Target: DUF1722 domain-containing protein from Enterococcus

Target sequence: MPVDESLKVFQLSWAYHKYWVMLHSQQAYEEIRHLAKGNKWNLEKQRRYEAILMECQQVRPTRGSIINTALHIWGYFKKEATIEEKKEFFALLEPQEIELNKVLDKLEKLSSKYKNRYLIDSKIFEKNSR

Starting nanobody (VHH), numbered sequentially along the chain: EVQLVESGGGVVQPGGSLRLSCAASGSISSALLLAWYRQAPGKQRELVALIEGDGDTDSADSVKGRFTISRVNAKDTVYLQMNSLRPEDTALYYCYMLELRGNNLYSYWGQGTLVTVSS

Predicted complex (target, then binder):
């Protein structure tokens, strides 16, 4: 009922979904960012947000969306990562057919090693969400 | 297609310095990664130093503090400054570029320049 509480619930949900959405659809990612602008969250916005998430499940990641998402997540680690970790990460992106599970497993491992709480519990790293 | 040509290798005594250059036939400003690798006889090719697209640099522990990678985009050139050289730095040194063009990654290798460190 309070608008402040519904906005906080959305913000937690968006933090959980953000990189999963980016992986599946840049268009969906931009749409949700636009929806979240301003100080007001309401039932109409919530219904649209949920619809976007459902639509996103039907969109397969592309080579471009995989690279873009991986590079965004990589940004959290690049200053702490070892040179060997940097070598390994970029090597996973070079193949013509990227093995998505290997990329996500590497990024999840880095998230755990460097204790990034924002990423550790993200939907993108759940095995059944891929 | 980008071609990479290394130069600056040679024979140098332990403790000496060399500066390697890597000239690109195309722009390096859009590179996702620029790097130097080396391969010593009987060993696997290893990463020595890198620059990411935003300018961040890093180097292998074996050369940290002694080797510095840099770039000059206006000259489409990558450098490796090598100081306090040791016999174990003897290797063929390769320039590497990873470029993101559209939705695809392209990698380019030079032919290498030989560095020999001996007394």
């Amino acid at each position: 009922m309070p608008v402040d509480e519904s906005l906080k619930v959305f913000q937690l949900s968006w933090a959980y979904h953000k990189y999963w959405v980016m992986l599946h659809s840049q268009q969906a990612y931009e749409e949700i960012r636009h929806l979240a602008k301003g100080n007001k969250w309401n039932l109409e916005k919530q219904r649209r947000y949920e619809a976007i998430l459902m639509e996103c499940q039907q969109v397969r990641p592309t080579r471009g969306s995989i690279i873009n998402t991986a590079l965004h997540i990589w940004g959290y680690f690049k200053k702490e990562a070892t040179i060997e970790e940097k070598k390994e990460f970029f090597a996973l992106l070079e193949p013509q057919e990227i093995e998505l599970n290997k990329v996500l497993d590497k990024l999840e491992k880095l998230s755990s090693k460097y204790k990034n709480r924002y990423l550790i519990d993200s939907k993108i790293f759940e095995k059944n969400s891929r | 297609e980008v071609q990479l040509v290394e130069s600056g290798g040679g024979v140098v005594q332990p403790g000496g310095s060399l500066r390697l250059s890597c000239a690109a036939s195309g722009s390096i400003s859009s590179a996702l990664l620029l790097a130097w690798y080396r391969q010593a006889p009987g060993k696997q090719r290893e990463l020595v130093a890198l620059i990411e697209g935003d300018g961040d640099t890093d180097s292998a522990d074996s050369v940290k503090g002694r080797f510095t990678i840099s770039r000059v985009n206006a000259k489409d050139t990558v450098y490796l400054q090598m100081n306090s050289l040791r016999p174990e730095d003897t290797a063929l040194y390769y320039c590497y570029m990873l470029e993101l063009r559209g939705n695809n990654l392209y990698s380019y290798w030079g032919q290498g320049t030989l560095v020999t460190v001996s007394s």

All structures and binding effects described here were computed, and none was measured.

## Step 1: N104L

With N104L in the binder's CDR3, predicted binding was weaker than for the starting design. Asn104 had only grazed the target's Arg63, and leucine did the same, so the contacts did not explain the loss. A polar side chain may simply have been better suited to the neighborhood of a charged arginine. The starting design remained the incumbent.

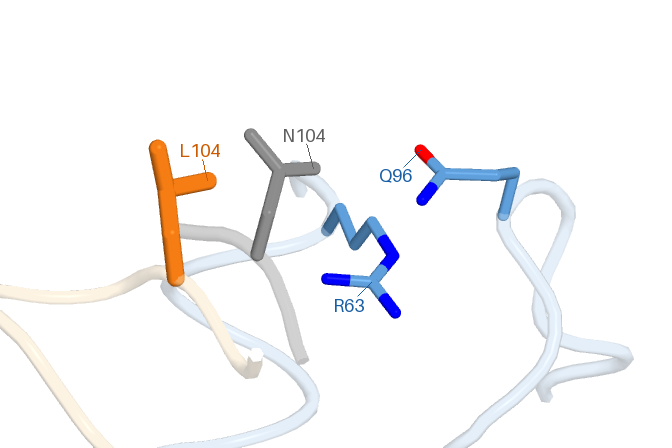
N104L near the target's Arg63 and Gln96, with the old side chain in gray, the new one in orange and target residues in blue. Only one of the repeated predictions is pictured each time, with dashes for its possible hydrogen bonds; the text follows the consensus of the predictions, so the two can differ.

## Step 2: L32F

The CDR1 substitution L32F reduced predicted binding, and it was dropped. Leu32 had rested against Leu71 and Phe90, a hydrophobic patch on the target's helices. The variant could not be placed reliably, so its contacts were unknown. Phenylalanine is also hydrophobic, which suggested that shape mattered here and that the flat ring fitted less well than leucine.

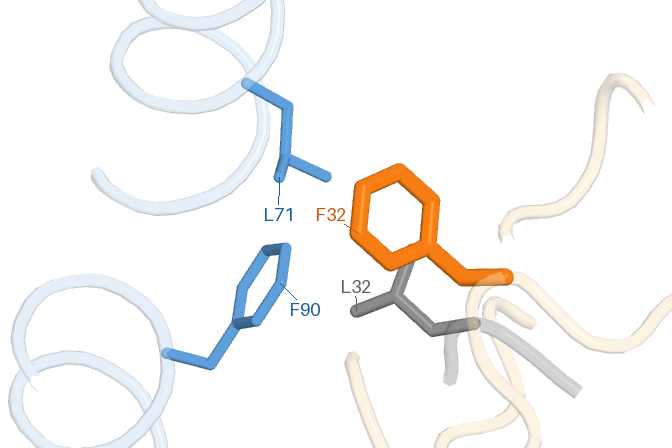
L32F with the target's Leu71 and Phe90.

## Step 3: L98Y

Predicted binding was much weaker with L98Y in CDR3. Leu98 had lain against the target's Phe90 and Glu94, whereas the tyrosine variant had no dependable binding geometry. A longer, rigid side chain ending in a hydroxyl was probably hard to accommodate in the space that leucine filled. Leu98 stayed.

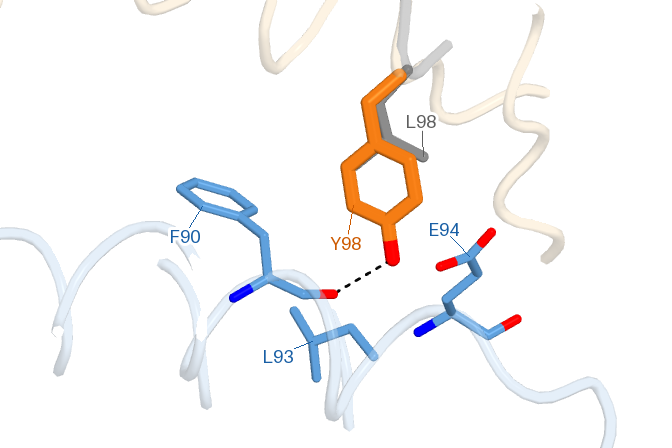
L98Y with the target's Phe90, Leu93 and Glu94.

## Step 4: L100I

L100I, also in CDR3, gave weaker predicted binding and was not kept. Leu100 had made a hydrophobic contact with the target's Ile67, and the variant's position on the target was uncertain. Isoleucine matches leucine in size but branches closer to the backbone, which may have disturbed either that contact or the shape of the loop.

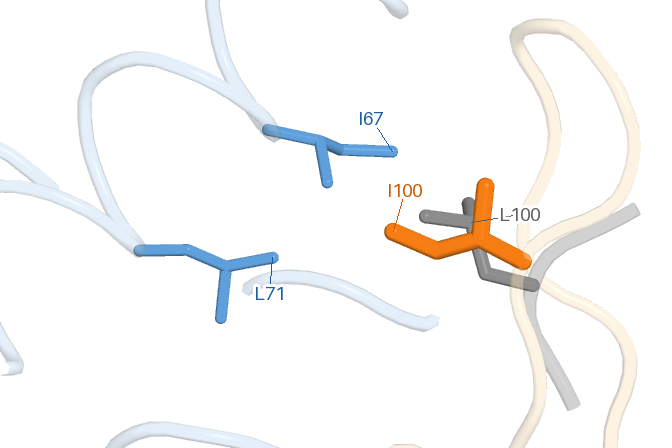
L100I with the target's Ile67 and Leu71.

## Step 5: L33Q/D54W/N104L

The combination L33Q/D54W/N104L, with one substitution in each CDR, sharply reduced predicted binding. In the incumbent, Leu33 had leaned on the target's Phe90, Asp54 had formed a salt bridge with Lys78, and Asn104 had brushed Arg63. No reliable complex emerged for the variant.

N104L alone had cost less, so a polar glutamine beside Phe90 or a bulky tryptophan beside Lys78 may have added to the loss. Their effects could not be separated, and all three substitutions were discarded.

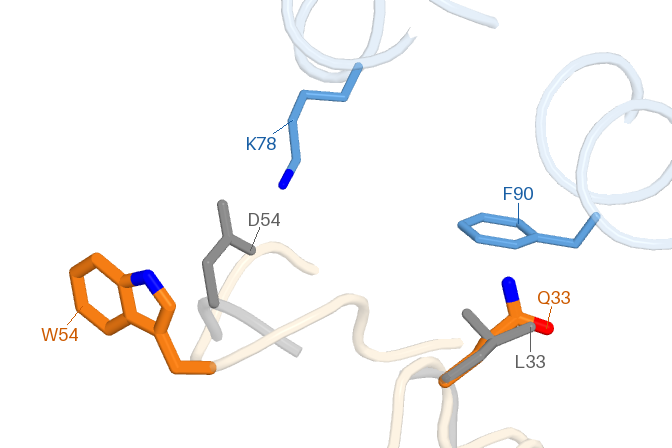
D54W and L33Q with the target's Lys78 and Phe90, the variant overlaid on the earlier design's pose.

## Step 6: L105T

L105T in CDR3 made predicted binding much stronger. Leu105 had sat against the target's Ile67 and Leu93. Threonine instead formed hydrogen bonds with Arg63 and with the backbone of Leu93.

Although hydrophobic side chains bordered this site, it also offered polar partners that leucine's side chain could not use. Threonine's compact shape and hydroxyl group probably let the loop settle close enough to reach them. This variant became the incumbent.

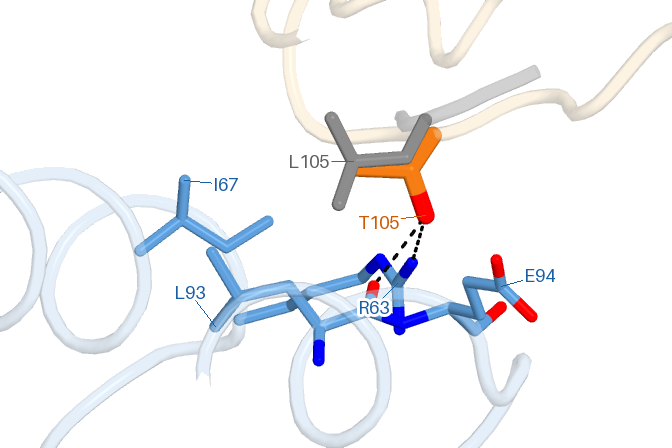
L105T with the target's Arg63, Ile67, Leu93 and Glu94.

## Step 7: L98E

With L98E in CDR3, predicted binding was greatly reduced, and the incumbent stood. Leucine's contacts with the target's Phe90 and Glu94 gave way to an uncertain binding arrangement. Glutamate would have put a negative charge next to both an aromatic ring and another acid. Taken with L98Y, this suggested a need for a moderately sized, nonpolar side chain.

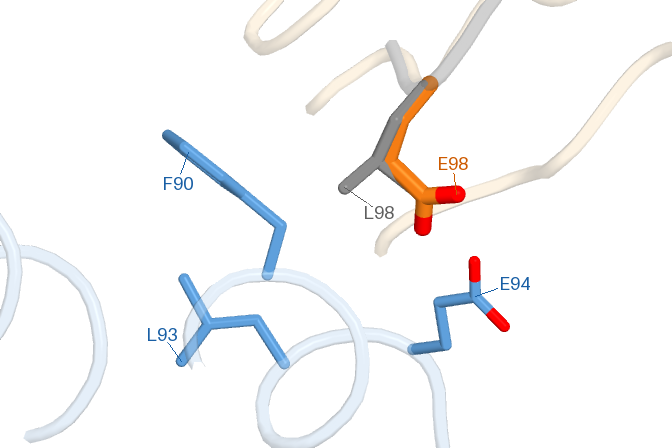
L98E with the target's Phe90, Leu93 and Glu94, the variant overlaid on the earlier design's pose.

## Step 8: D54Q

Predicted binding was essentially unchanged by D54Q in CDR2. Asp54 had formed a salt bridge with the target's Lys78, while glutamine made no lasting contact with the target. The bridge therefore seemed to contribute little, perhaps because water competed for it or because the binder's Glu52 also paired with Lys78. With no gain from the change, Asp54 was retained.

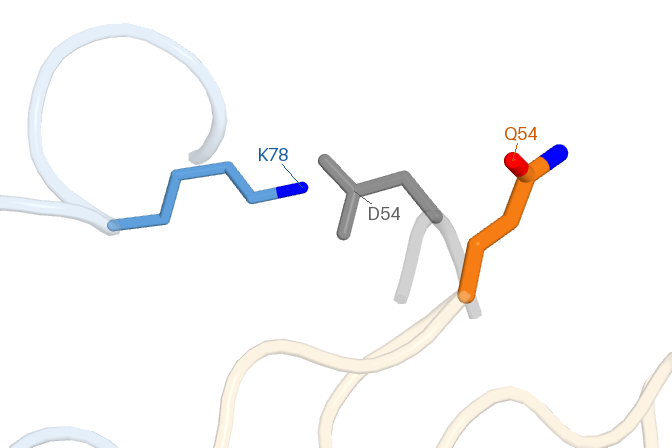
D54Q with the target's Lys78.

## Step 9: E52M

The CDR2 substitution E52M left predicted binding about the same. Glu52 had hydrogen-bonded to the target's Trp74, lain against Trp74, Lys78 and Phe90, and formed salt bridges with Lys78 and Lys86. Methionine gave up the polar interactions but nestled against all of these residues, and the binder's Asp54 gained a packing contact with Lys78.

Aromatic rings and the hydrocarbon stems of lysines can suit a flexible nonpolar side chain, so packing plausibly made up for the lost bonds. The incumbent kept Glu52.

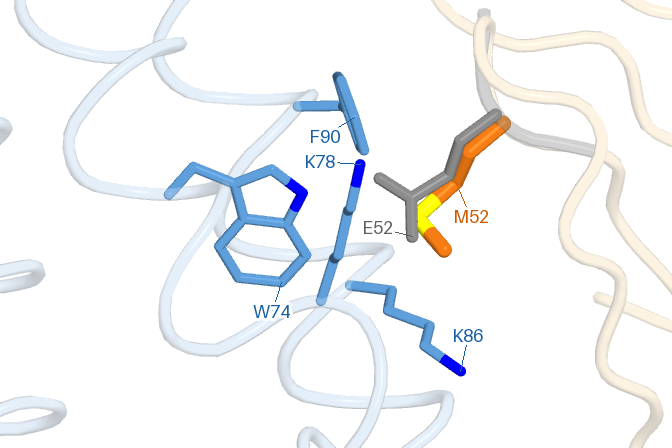
E52M with the target's Trp74, Lys78, Lys86 and Phe90.

## Step 10: L32P

L32P in CDR1 led to far weaker predicted binding and was rejected. Leu32 had covered the target's Leu71 and Phe90, and the proline variant could not be positioned with confidence. Proline has a shorter reach and restricts the backbone, so it may have both withdrawn that contact and bent the loop. Neither replacement tried here had matched leucine.

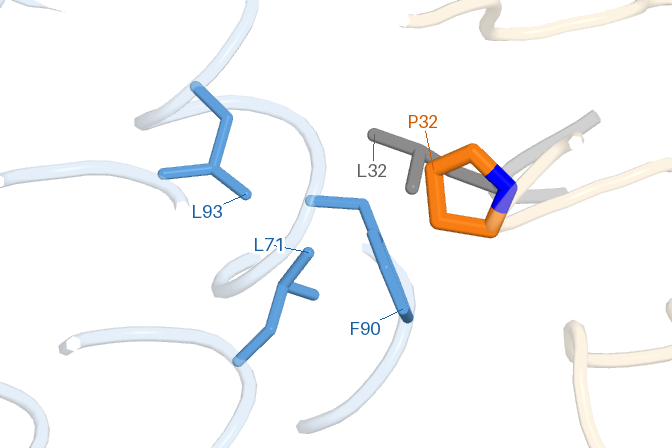
L32P with the target's Leu71, Phe90 and Leu93.

## Step 11: Y96R/L98Y/S107V

Predicted binding was much reduced with Y96R/L98Y/S107V, all in CDR3. Tyr96 had hydrogen-bonded to the target's Glu94, Leu98 had contacted Phe90 and Glu94, and Ser107 had just reached Glu94. The variant's placement was unreliable, leaving no evidence that arginine paired with the glutamate.

L98Y had already caused a large loss in the starting design and could have been enough to explain this one. The effects of removing the hydroxyls at 96 and 107 remained unknown, and nothing was carried forward.

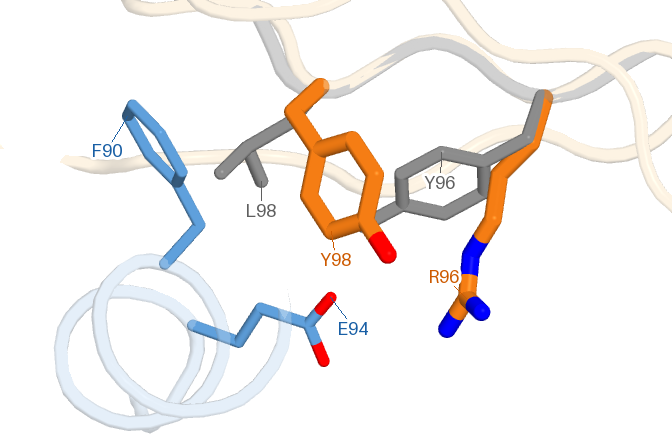
L98Y and Y96R with the target's Phe90 and Glu94, the variant overlaid on the earlier design's pose.

## Step 12: D54S/Y96D/L100K

D54S/Y96D/L100K, spanning CDR2 and CDR3, made predicted binding much weaker. The original residues had supplied a salt bridge to the target's Lys78, a hydrogen bond to Glu94 and a hydrophobic contact with Ile67, respectively. The variant yielded no trustworthy complex.

Since D54Q had shown the bridge to be dispensable, likelier causes were an acid placed near Glu94 and a charged lysine placed against Ile67. Neither was tested alone, and the incumbent was unchanged.

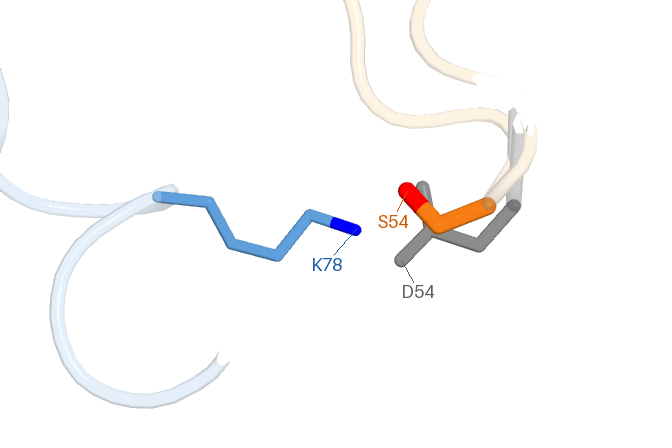
D54S with the target's Lys78, the variant overlaid on the earlier design's pose.

## Step 13: L33W/D56T/L100H

With L33W/D56T/L100H, one substitution per CDR, predicted binding was greatly reduced. Trp33 kept leucine's contact with the target's Phe90 and extended to Lys86 and Lys87. Thr56 only skimmed Lys78, where Asp56 had formed a salt bridge with Lys79. His100 lay against Ile67, as leucine had.

Elsewhere, the binder's Glu52 stopped packing against Lys78, Asn103 lost its contact with Gly64, and Asn104 lost a hydrogen bond to Arg63. Losses in both CDR2 and CDR3 suggested that the binder had shifted, outweighing tryptophan's wider reach. No single substitution could be blamed, and the set was dropped.

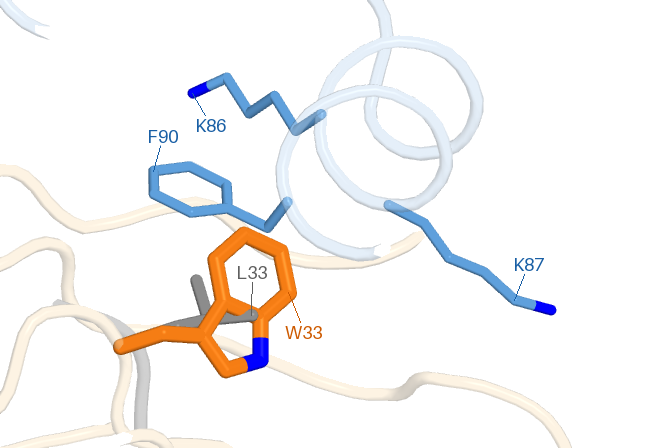
L33W with the target's Lys86, Lys87 and Phe90.

## Step 14: T105F

T105F in CDR3 produced far weaker predicted binding. Thr105 had hydrogen-bonded to the target's Arg63 and the Leu93 backbone, and the phenylalanine variant had no well-defined position. Its ring could form neither bond and was probably too large for the site, in keeping with the earlier gain on replacing leucine. Thr105 stayed.

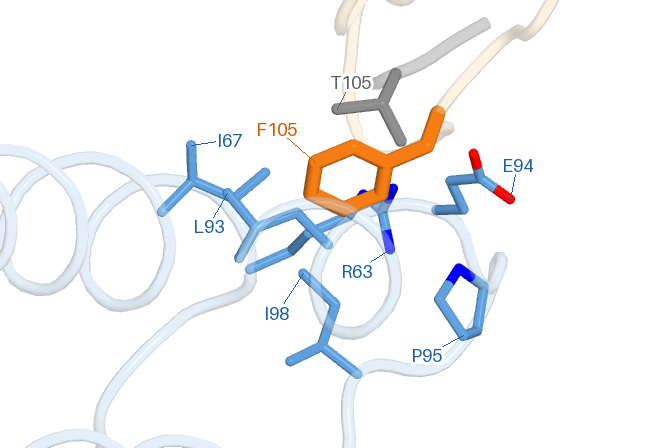
T105F with the target's Arg63, Ile67, Leu93, Glu94, Pro95 and Ile98, the variant overlaid on the earlier design's pose.

## Step 15: S30G/N103G/N104D

Predicted binding was improved by S30G/N103G/N104D. Position 30 in CDR1 had no stable target contact before or after. In CDR3, Asn103 had contacted the target's Gly64 and made a backbone hydrogen bond to Arg63, whereas Gly103 only brushed Gly64 and Ile67. Asp104 replaced asparagine's hydrogen bond to Arg63 with a salt bridge.

The binder's Thr105 lost its own bond to Arg63 but gained packing against Ile67, and Ser107 gained a hydrogen bond to Glu94. The new charge pair, perhaps aided by glycine's flexibility, was a plausible source of the gain, although no variant isolated it. All three substitutions entered the new incumbent.

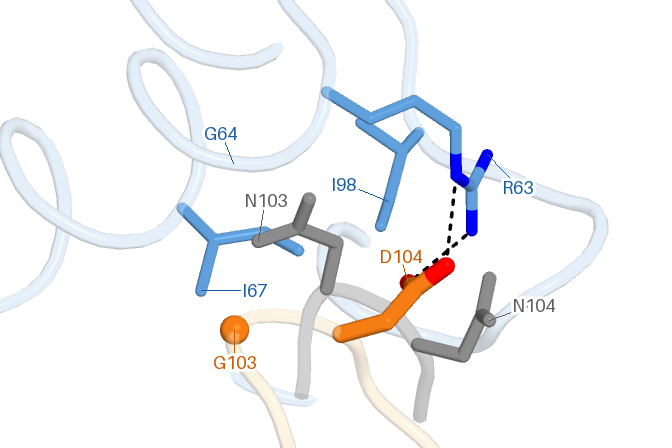
N103G and N104D with the target's Arg63, Gly64, Ile67 and Ile98.

## Step 16: T105Y

The CDR3 substitution T105Y sharply reduced predicted binding and was set aside. In the incumbent, Thr105 rested on the target's Ile67 and hydrogen-bonded to the Leu93 backbone. The tyrosine variant could not be placed dependably. Tyrosine also carries a hydroxyl, but at the far end of a large ring, so the site appeared to need a small side chain with its polar group near the backbone.

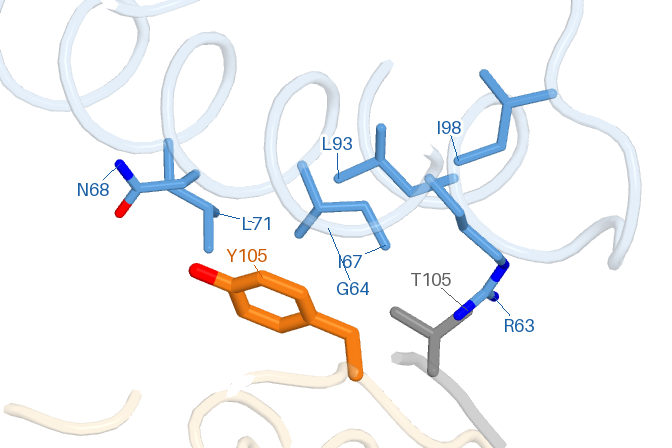
T105Y with the target's Arg63, Gly64, Ile67, Asn68, Leu71, Leu93 and Ile98.

## Step 17: Y106H

With Y106H in CDR3, predicted binding was weaker. Tyr106 had lightly touched the target's Pro95, and histidine made no persistent contact. Meanwhile, the binder's Asp104 gained packing against Arg63, Thr105 regained its hydrogen bond to Arg63, and Ser107 gained packing against Glu94. These changes did not account for the loss, though tyrosine may have helped support the loop. Tyr106 was retained.

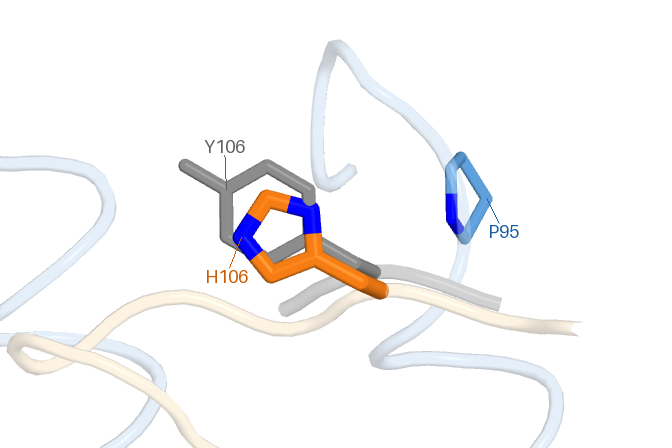
Y106H with the target's Pro95.

## The resulting design

The best design was the incumbent from step 15, carrying S30G/N103G/N104D/L105T. Its predicted binding was much stronger than that of the starting design, and its interface was modelled with confidence.

Final sequence: EVQLVESGGGVVQPGGSLRLSCAASGSISGALLLAWYRQAPGKQRELVALIEGDGDTDSADSVKGRFTISRVNAKDTVYLQMNSLRPEDTALYYCYMLELRGGDTYSYWGQGTLVTVSS

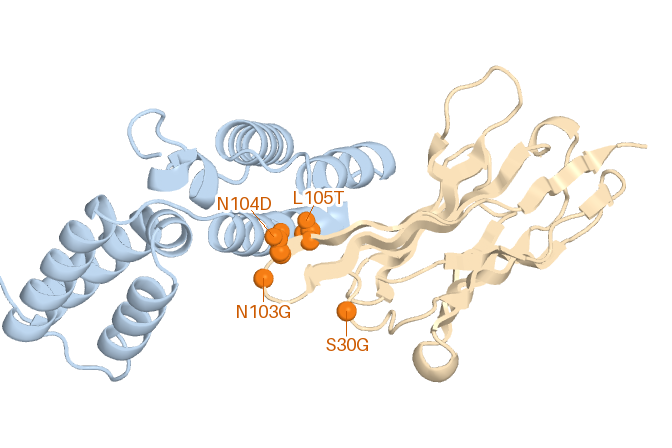
The whole final complex, with the target in pale blue, the binder in pale orange and the side chains that differ from the start as orange spheres.

## What the target wants from a binder

The predictions favored leucines over the target's hydrophobic patch, with binder Leu32 on Leu71 and Leu33 and Leu98 on Phe90. Leucine was also preferred to isoleucine at 100, although its Ile67 contact was not evident in the final model. Framework Leu47 and CDR2 Leu50 covered the target's Ile83 and the nearby Lys87 and Lys86, but were never varied.

In CDR3, the clearest preference was for small, polar threonine at 105, where it reached the target's Ile67 and the Leu93 backbone. The best design also paired Asp104 with Arg63, an arrangement tested only alongside the two glycines, and offered the hydroxyls of Tyr96 and Ser107 to Glu94.

The binder's Glu52, Asp54, Asp56 and Asp58 complemented the target's Lys78, Lys79 and Lys86. Not every charge was needed, since methionine at 52 or glutamine at 54 each left predicted binding about the same.

The predictions disfavored phenylalanine or proline at 32, tyrosine or glutamate at 98, leucine at 104, histidine at 106, and large hydrophobic or aromatic side chains at 105. Overall, they favored side chains sized to their sites, with polar groups placed within reach of the target's Arg63, Glu94 and Leu93 backbone.